# Reading a minibinder's interface with a TfoX N-terminal domain

The target is a TfoX N-terminal domain-containing protein from Pseudonocardia: MDAAERFSGVVDGFADDPGVESPRPGARGFGARALRAGGAIFAMLDVYGRFVVKLDPARVGELLDAGVGAPFDNGHGRAMRAWLVLGPEDDWAAFAREARERA

The starting design is a helical minibinder of 93 residues: SILKAMRKALKELEKENEELIKKIKKANSPNDLKDLKAHLKKMEKVLKKFKDTDYADDVKMVILQGVRKLKIEFPHKPELKKALDKFIDKLYP

The site combines target strands, carrying Ala40, Ile41, Met44, Lys54 and Trp83, with loops that supply Phe30, Val47, Tyr48 and the stretch from Phe72 to Ala82. The binder lays helix 3 across this surface. Helix 1 reaches toward target Phe30 and Gly39, while helix 4 and the tail meet the loop around target His76.

Every structure and binding outcome here is a prediction, with no experimental measurement behind it. Each design is made from, and compared with, the best one so far, called the reference. At first, that is the starting design.

## The middle of helix 3 and its neighbours

What does Gln65Leu, in the middle of helix 3, do to the design? It underperforms the reference in silico and is dropped. Gln65 rests against target Phe30 and Met44 and hydrogen-bonds to the backbone of target Val47. Leucine keeps the nonpolar contacts but cannot make that bond, and binder Met61 also loses touch with target Met44. This suggests that the position benefits from a side chain able to hydrogen-bond as well as pack.

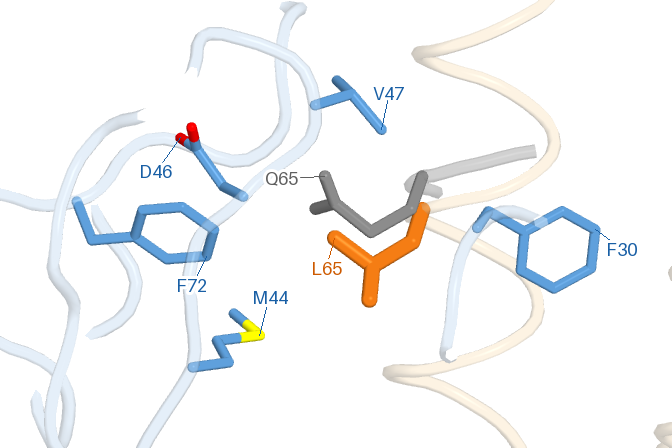
Gln65Leu, with the old side chain gray, the new one orange, and target residues including Phe30, Met44 and Val47 blue. In every panel, a dashed line is a polar contact in that particular model; only those that persist from model to model count as bonds in the text.

How about an aromatic ring there and another on helix 1, as in Asn17Phe+Gln65Tyr? This design ties with the reference, which stays. Tyr65 lies against target Phe30, Asp46 and Val47, trading the backbone hydrogen bond for one to target Arg33. Phe17 finds no lasting partner, whereas Asn17 touches target Phe30. The new bond may make up for the old one, although the paired changes could also mask each other.

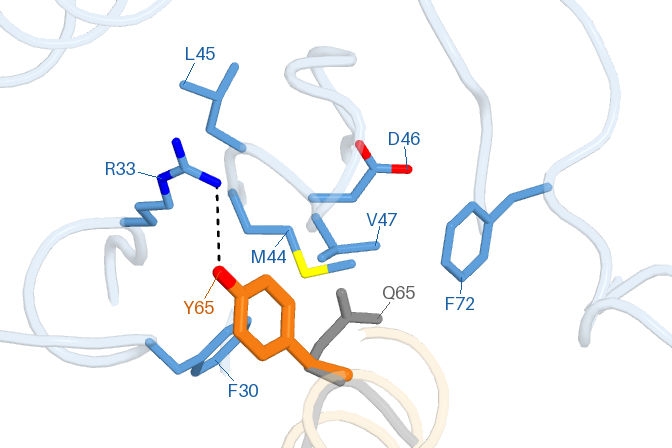
Gln65Tyr among target Phe30, Arg33, Asp46 and Val47.

What follows from Leu64His+Asp89Gln, on helices 3 and 4? Predicted performance is about the same, so neither change is kept. Leu64 only grazes the target, while His64 settles against its Phe72 and Asn74. Gln89 still touches target His76 but lacks the aspartate's hydrogen bond, and binder Arg68 loses its salt bridge to target Asp73. Added packing may be offset by the lost polar contacts.

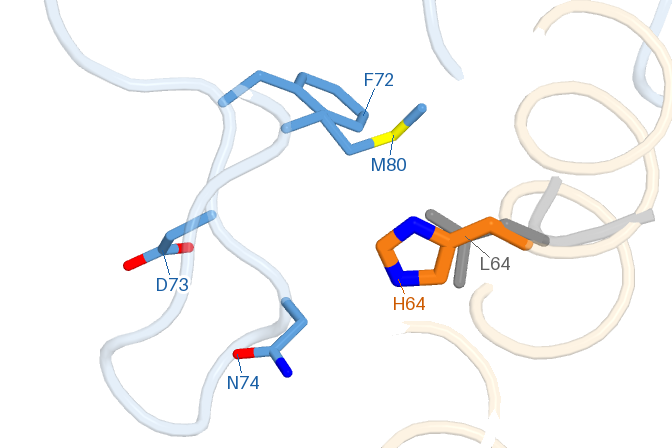
Leu64His beside target Phe72, Asp73, Asn74 and Met80.

Suppose helix 3 takes on more bulk through Met61Phe+Gly66Trp: what then? The design comes out level in silico and is set aside. Met61 already sits among target Met44, Phe72, Met80 and Trp83, and phenylalanine extends that reach to target Ile41 and Val52. Trp66 covers target Phe30, which glycine hardly reaches, but binder Asn17 loses its own contact with that ring. The surface seems to accommodate larger residues without rewarding them overall.

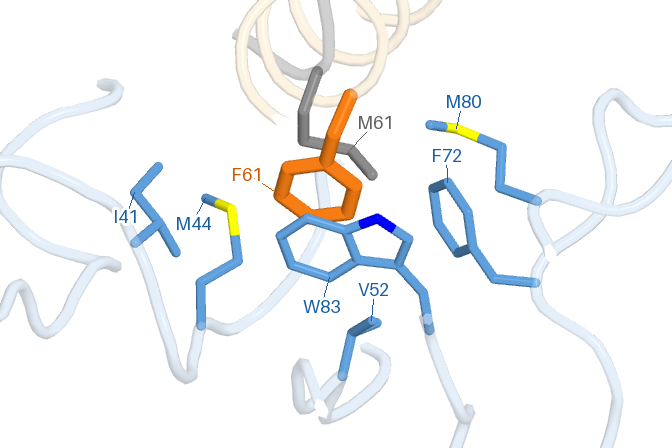
Met61Phe surrounded by target Ile41, Met44, Val52, Phe72, Met80 and Trp83.

## The flanking helices

How does Asp85Arg+Asp89Glu, which reverses one charge on helix 4 and lengthens another acid, compare? It matches the reference without replacing it. Both new side chains lean on target His76, though the hydrogen bond made by binder Asp89 disappears. This edge of the interface appears to care little about the exact charge or length.

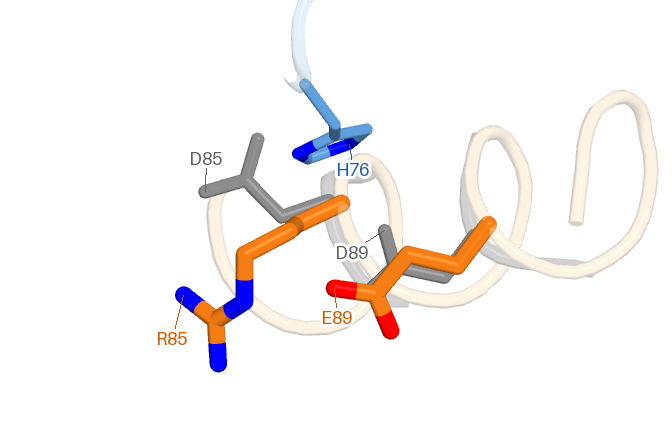
Asp85Arg+Asp89Glu next to target His76.

And if helix 1 gives up two charges, in Arg7Gln+Glu14Met? The computed result scarcely moves, and the reference stands. Gln7 lacks the arginine's salt bridge to target Glu21 and only skims the surface. Met14 lies against target Phe30 and Gly31, without the glutamate's hydrogen bond to the Gly31 backbone. Neither polar contact looks essential, though new packing elsewhere, such as binder Leu64 against target Phe72, may compensate.

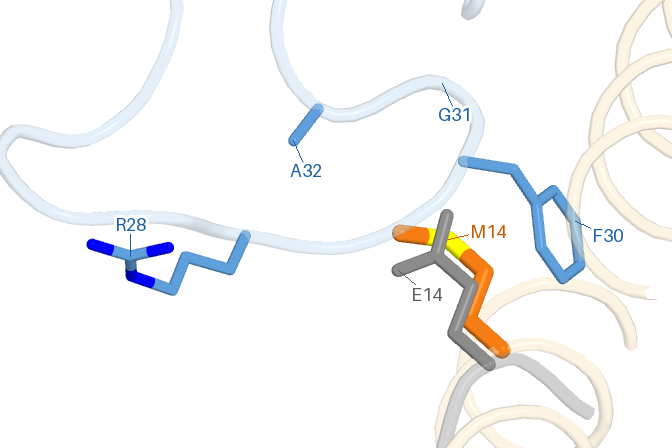
Glu14Met near target Arg28, Phe30, Gly31 and Ala32.

## Along the target's strands and adjoining loops

What happens when acids on helices 1 and 3 turn hydrophobic, in Glu14Phe+Asp58Val? The design underperforms by a wide margin in silico and is discarded. In the reference, Glu14 meets target Phe30 and Gly31, while Asp58 touches target Ala40 and forms a salt bridge with target Lys54. The variant cannot be placed reliably on the target, so there are no new contacts to interpret, and neither change can be blamed alone.

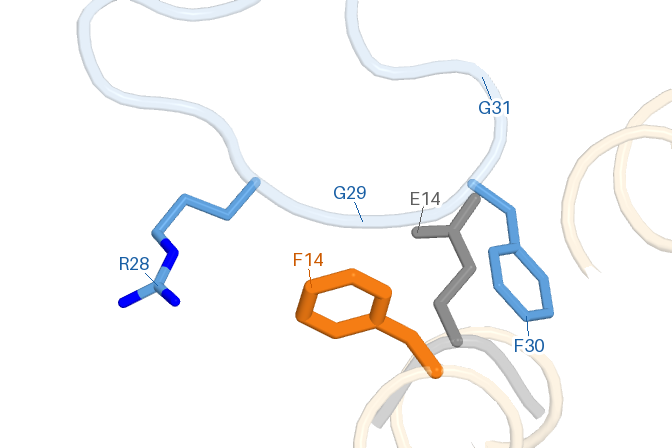
Glu14Phe with target Arg28, Gly29, Phe30 and Gly31.

What about Asp58Asn alone, an amide in place of that helix 3 acid? It far outperforms the reference in silico and takes its place. Asn58 stays against target Ala40 and hydrogen-bonds to the backbone of target Ile41. The salt bridge to target Lys54 passes to binder Asp57, which also gains packing and a hydrogen bond with target Trp83.

Asparagine is nearly the size of aspartate, but it is neutral and can donate hydrogen bonds. A plausible reading is that it suits the strand's backbone and costs less to shield from water, while the neighbouring acid satisfies the lysine.

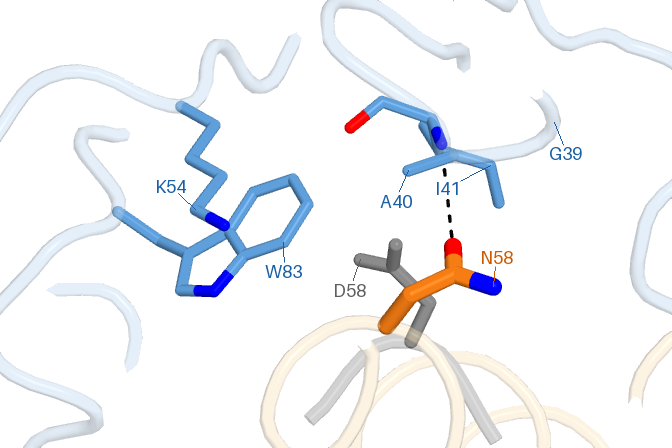
Asp58Asn beside target Ala40, Ile41, Lys54 and Trp83.

With Asn58 carried forward, where does Gly66Phe+Ile72Val, further along helix 3, land? It underperforms in silico, so both changes are left behind. Binder Ile72 spans target Val47 and Tyr48, whereas the shorter valine reaches only Tyr48. Phe66 makes little more contact with target Phe30 than glycine does, and binder Glu14 and Asn17 both lose their hold on that ring. Either the trimmed side chain or the disturbance around Phe30 could be responsible.

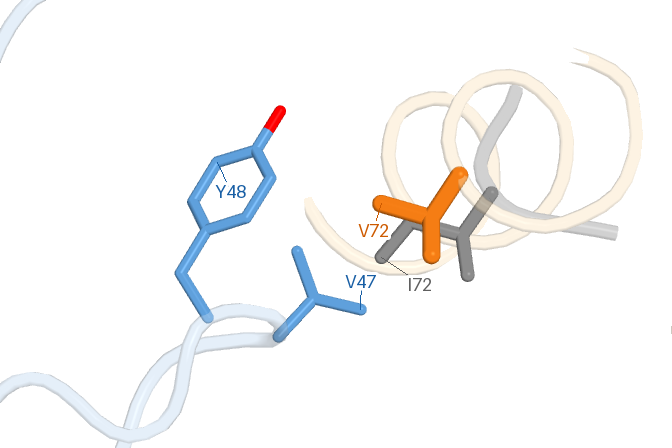
Ile72Val facing target Val47 and Tyr48.

What is the effect of Leu3Glu+Arg68Phe, which adds a charge to helix 1 and removes one from helix 3? In silico, this design outperforms the reference by a large margin, and both changes are carried forward. Arg68 forms a salt bridge and a backbone hydrogen bond with target Asp73, but it also sits near the positive charge of target Arg50. Phe68 gives up those polar interactions and nestles among target Val47, Tyr48 and Phe72.

Glu3 touches target Gly39 where Leu3 touches Gly38, and binder Tyr55 gains a hydrogen bond to the target's Gly38 backbone. Better hydrophobic packing and relief of repulsion at position 68 offer a likely explanation, but this pair does not separate the two contributions.

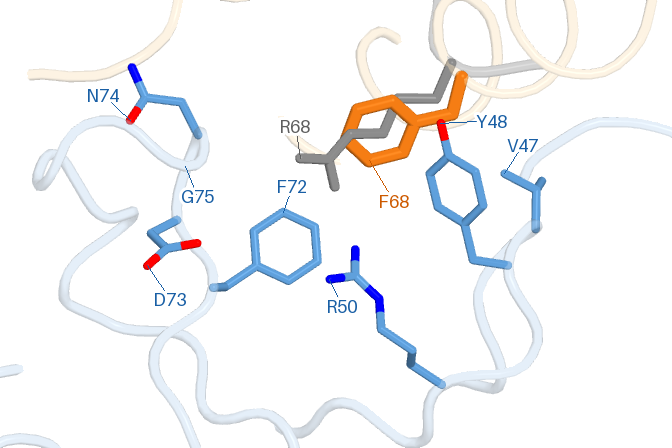
Arg68Phe among target Val47, Tyr48, Arg50, Phe72 and Asp73.

How do two smaller side chains on helix 3, Asn58Ser+Val62Ala, fare? They perform on a par with the new reference and are not adopted. Ser58 keeps the hydrogen bond to the backbone of target Ile41. Ala62 largely withdraws from target Phe30, but binder Leu13 and Met43 come into contact with it. The result fits the idea that position 58 needs a small, neutral hydrogen-bonding group, which serine also provides.

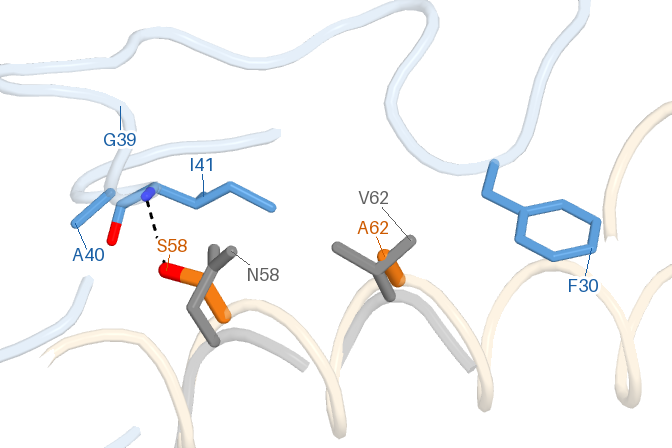
Asn58Ser+Val62Ala with target Phe30, Gly39, Ala40 and Ile41.

## Helix 1 and the hydrophobic centre

What comes of Glu3Asp+Leu13Phe, both on helix 1? The pair underperforms in silico, leaving the reference in place. The shorter Asp3 loses target Gly39 and merely brushes Gly38, while Phe13 engages target Phe30 more fully than leucine does. Binder Arg7 now lies near the like charge of target Arg36, and binder Tyr92 loses its contacts with target Phe72 and Asp73. These losses may outweigh the added packing, though it is unclear which change causes them.

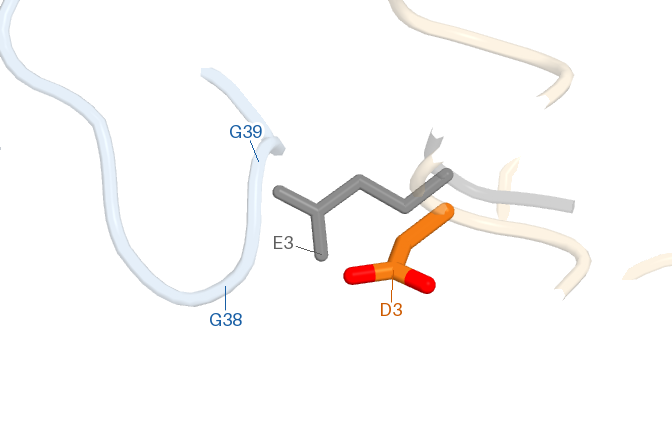
Glu3Asp next to target Gly38 and Gly39.

Does shortening another helix 1 acid, Glu18Asp, matter? The prediction is essentially unchanged, and the glutamate stays. Glu18 has only a glancing contact with target Gly29, and Asp18 has no persistent partner. A residue so far out on the rim probably has little to lose.

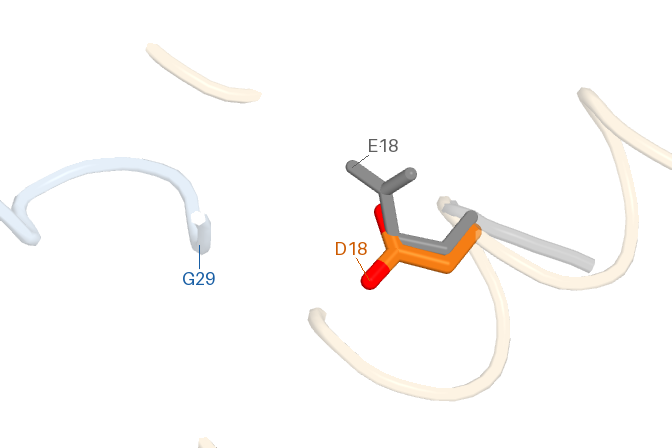
Glu18Asp near target Gly29.

Where does Met61Phe+Leu91Thr, on helices 3 and 4, rank? It draws level in silico and is not retained. Phe61 again adds target Ile41 and Val52 to the methionine's partners, while Thr91 gives up the leucine's faint contact with target Met80. Binder Tyr92 also loses target Phe72 and its bond to the backbone of target Asp73. In both pairings that include it, Phe61 fits the hydrophobic centre without a net predicted gain.

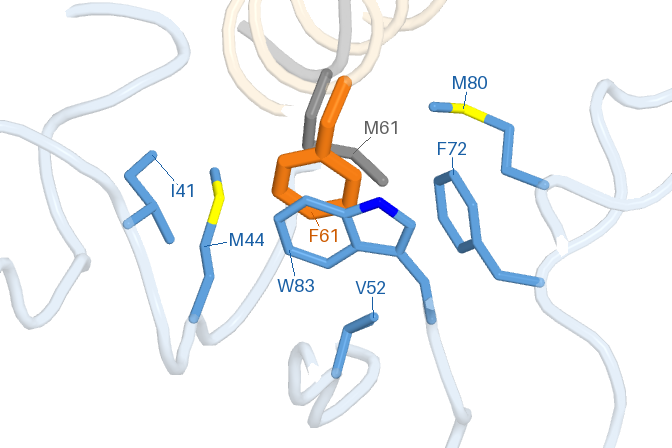
Met61Phe among target Ile41, Met44, Val52, Phe72 and Trp83.

What if helix 1 exchanges a charge for a ring, with Arg7Tyr? The design is comparable to the reference, which keeps its arginine. Tyrosine replaces the salt bridge to target Glu21 with a hydrogen bond and rests against target Arg36 and Gly39. Together with the earlier glutamine, this suggests that position 7 does not need a positive charge.

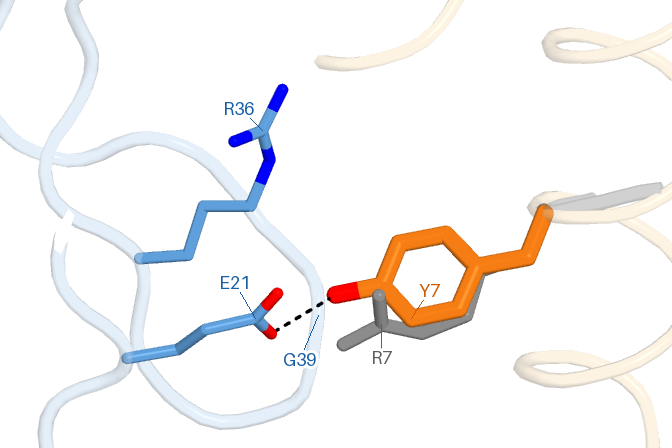
Arg7Tyr beside target Glu21, Arg36 and Gly39.

## The two ends of helix 3

How does one ring compare with another in Phe68His? Histidine underperforms phenylalanine in silico, so Phe68 remains. His68 touches target Tyr48 and hydrogen-bonds to it, but no longer reaches target Val47 or Phe72. Because this change is made alone, it shows that position 68 matters to the prediction. A nonpolar ring spanning the patch appears to be worth more than a smaller, polar one with a hydrogen bond.

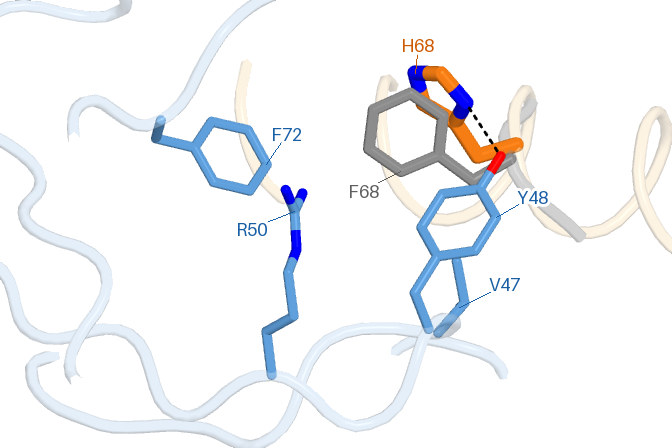
Phe68His with target Val47, Tyr48, Arg50 and Phe72.

What does Glu14Arg+Asp57Asn do, reversing a charge on helix 1 and neutralizing one early in helix 3? It underperforms severely in silico and is not kept. In the reference, Glu14 lies against target Gly29 and Phe30, and Asp57 pairs with target Lys54. No dependable arrangement emerges for the variant, so any explanation rests on chemistry. Asn57 cannot form the salt bridge, and Arg14 might be repelled by nearby target Arg28, but their effects cannot be separated.

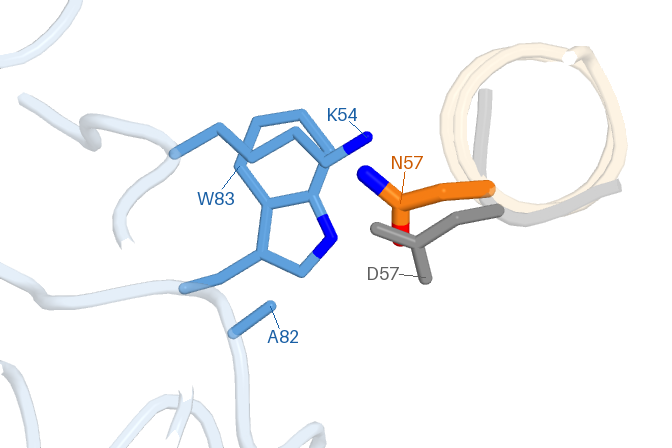
Asp57Asn, laid onto the reference's pose, with target Lys54, Ala82 and Trp83.

## The whole interface

The best design overall carries Leu3Glu+Asp58Asn+Arg68Phe. It far outperforms the starting design in silico, and its interface is modelled with confidence.

Its sequence is: SIEKAMRKALKELEKENEELIKKIKKANSPNDLKDLKAHLKKMEKVLKKFKDTDYADNVKMVILQGVFKLKIEFPHKPELKKALDKFIDKLYP

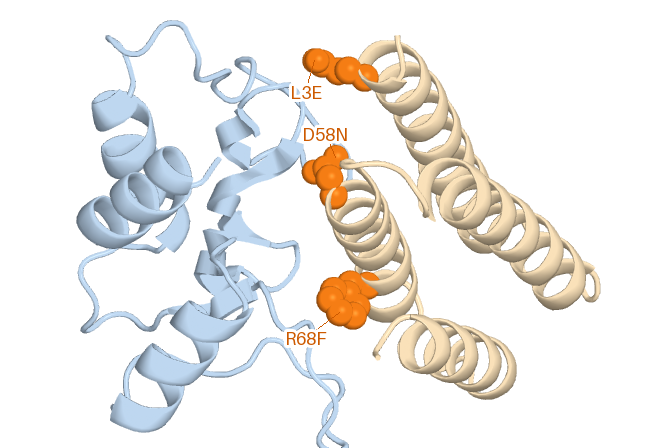
The final complex, with the target pale blue, the binder pale orange, and the side chains of Leu3Glu+Asp58Asn+Arg68Phe as orange spheres.

So what does this target want from a binder? The predictions favor a helix 3 that combines hydrophobic packing with hydrogen bonds to the target's backbone. Binder position 58 does best with a small, neutral polar residue, asparagine or apparently serine, facing target Ile41. Position 68 favors phenylalanine against target Val47, Tyr48 and Phe72. Between them, position 61 takes methionine or phenylalanine, and position 65 prefers a side chain that both packs and hydrogen-bonds, as glutamine does.

On the less certain evidence of paired changes, the predictions also favor keeping binder Asp57 beside target Lys54, binder Ile72 across target Val47 and Tyr48, and binder Glu3 at target Gly39. In the tail, binder Tyr92 lies along the target loop from Phe72 to Met80, though it is never varied. Binder positions 7, 18, 85 and 89 tolerate the substitutions tried.

The predictions argue against aspartate at binder position 58, leucine at 65 and histidine at 68. They argue strongly against replacing binder Glu14 with phenylalanine alongside Asp58Val, or with arginine alongside Asp57Asn. Extra aromatic bulk around target Phe30 brings no predicted gain in any design that carries it.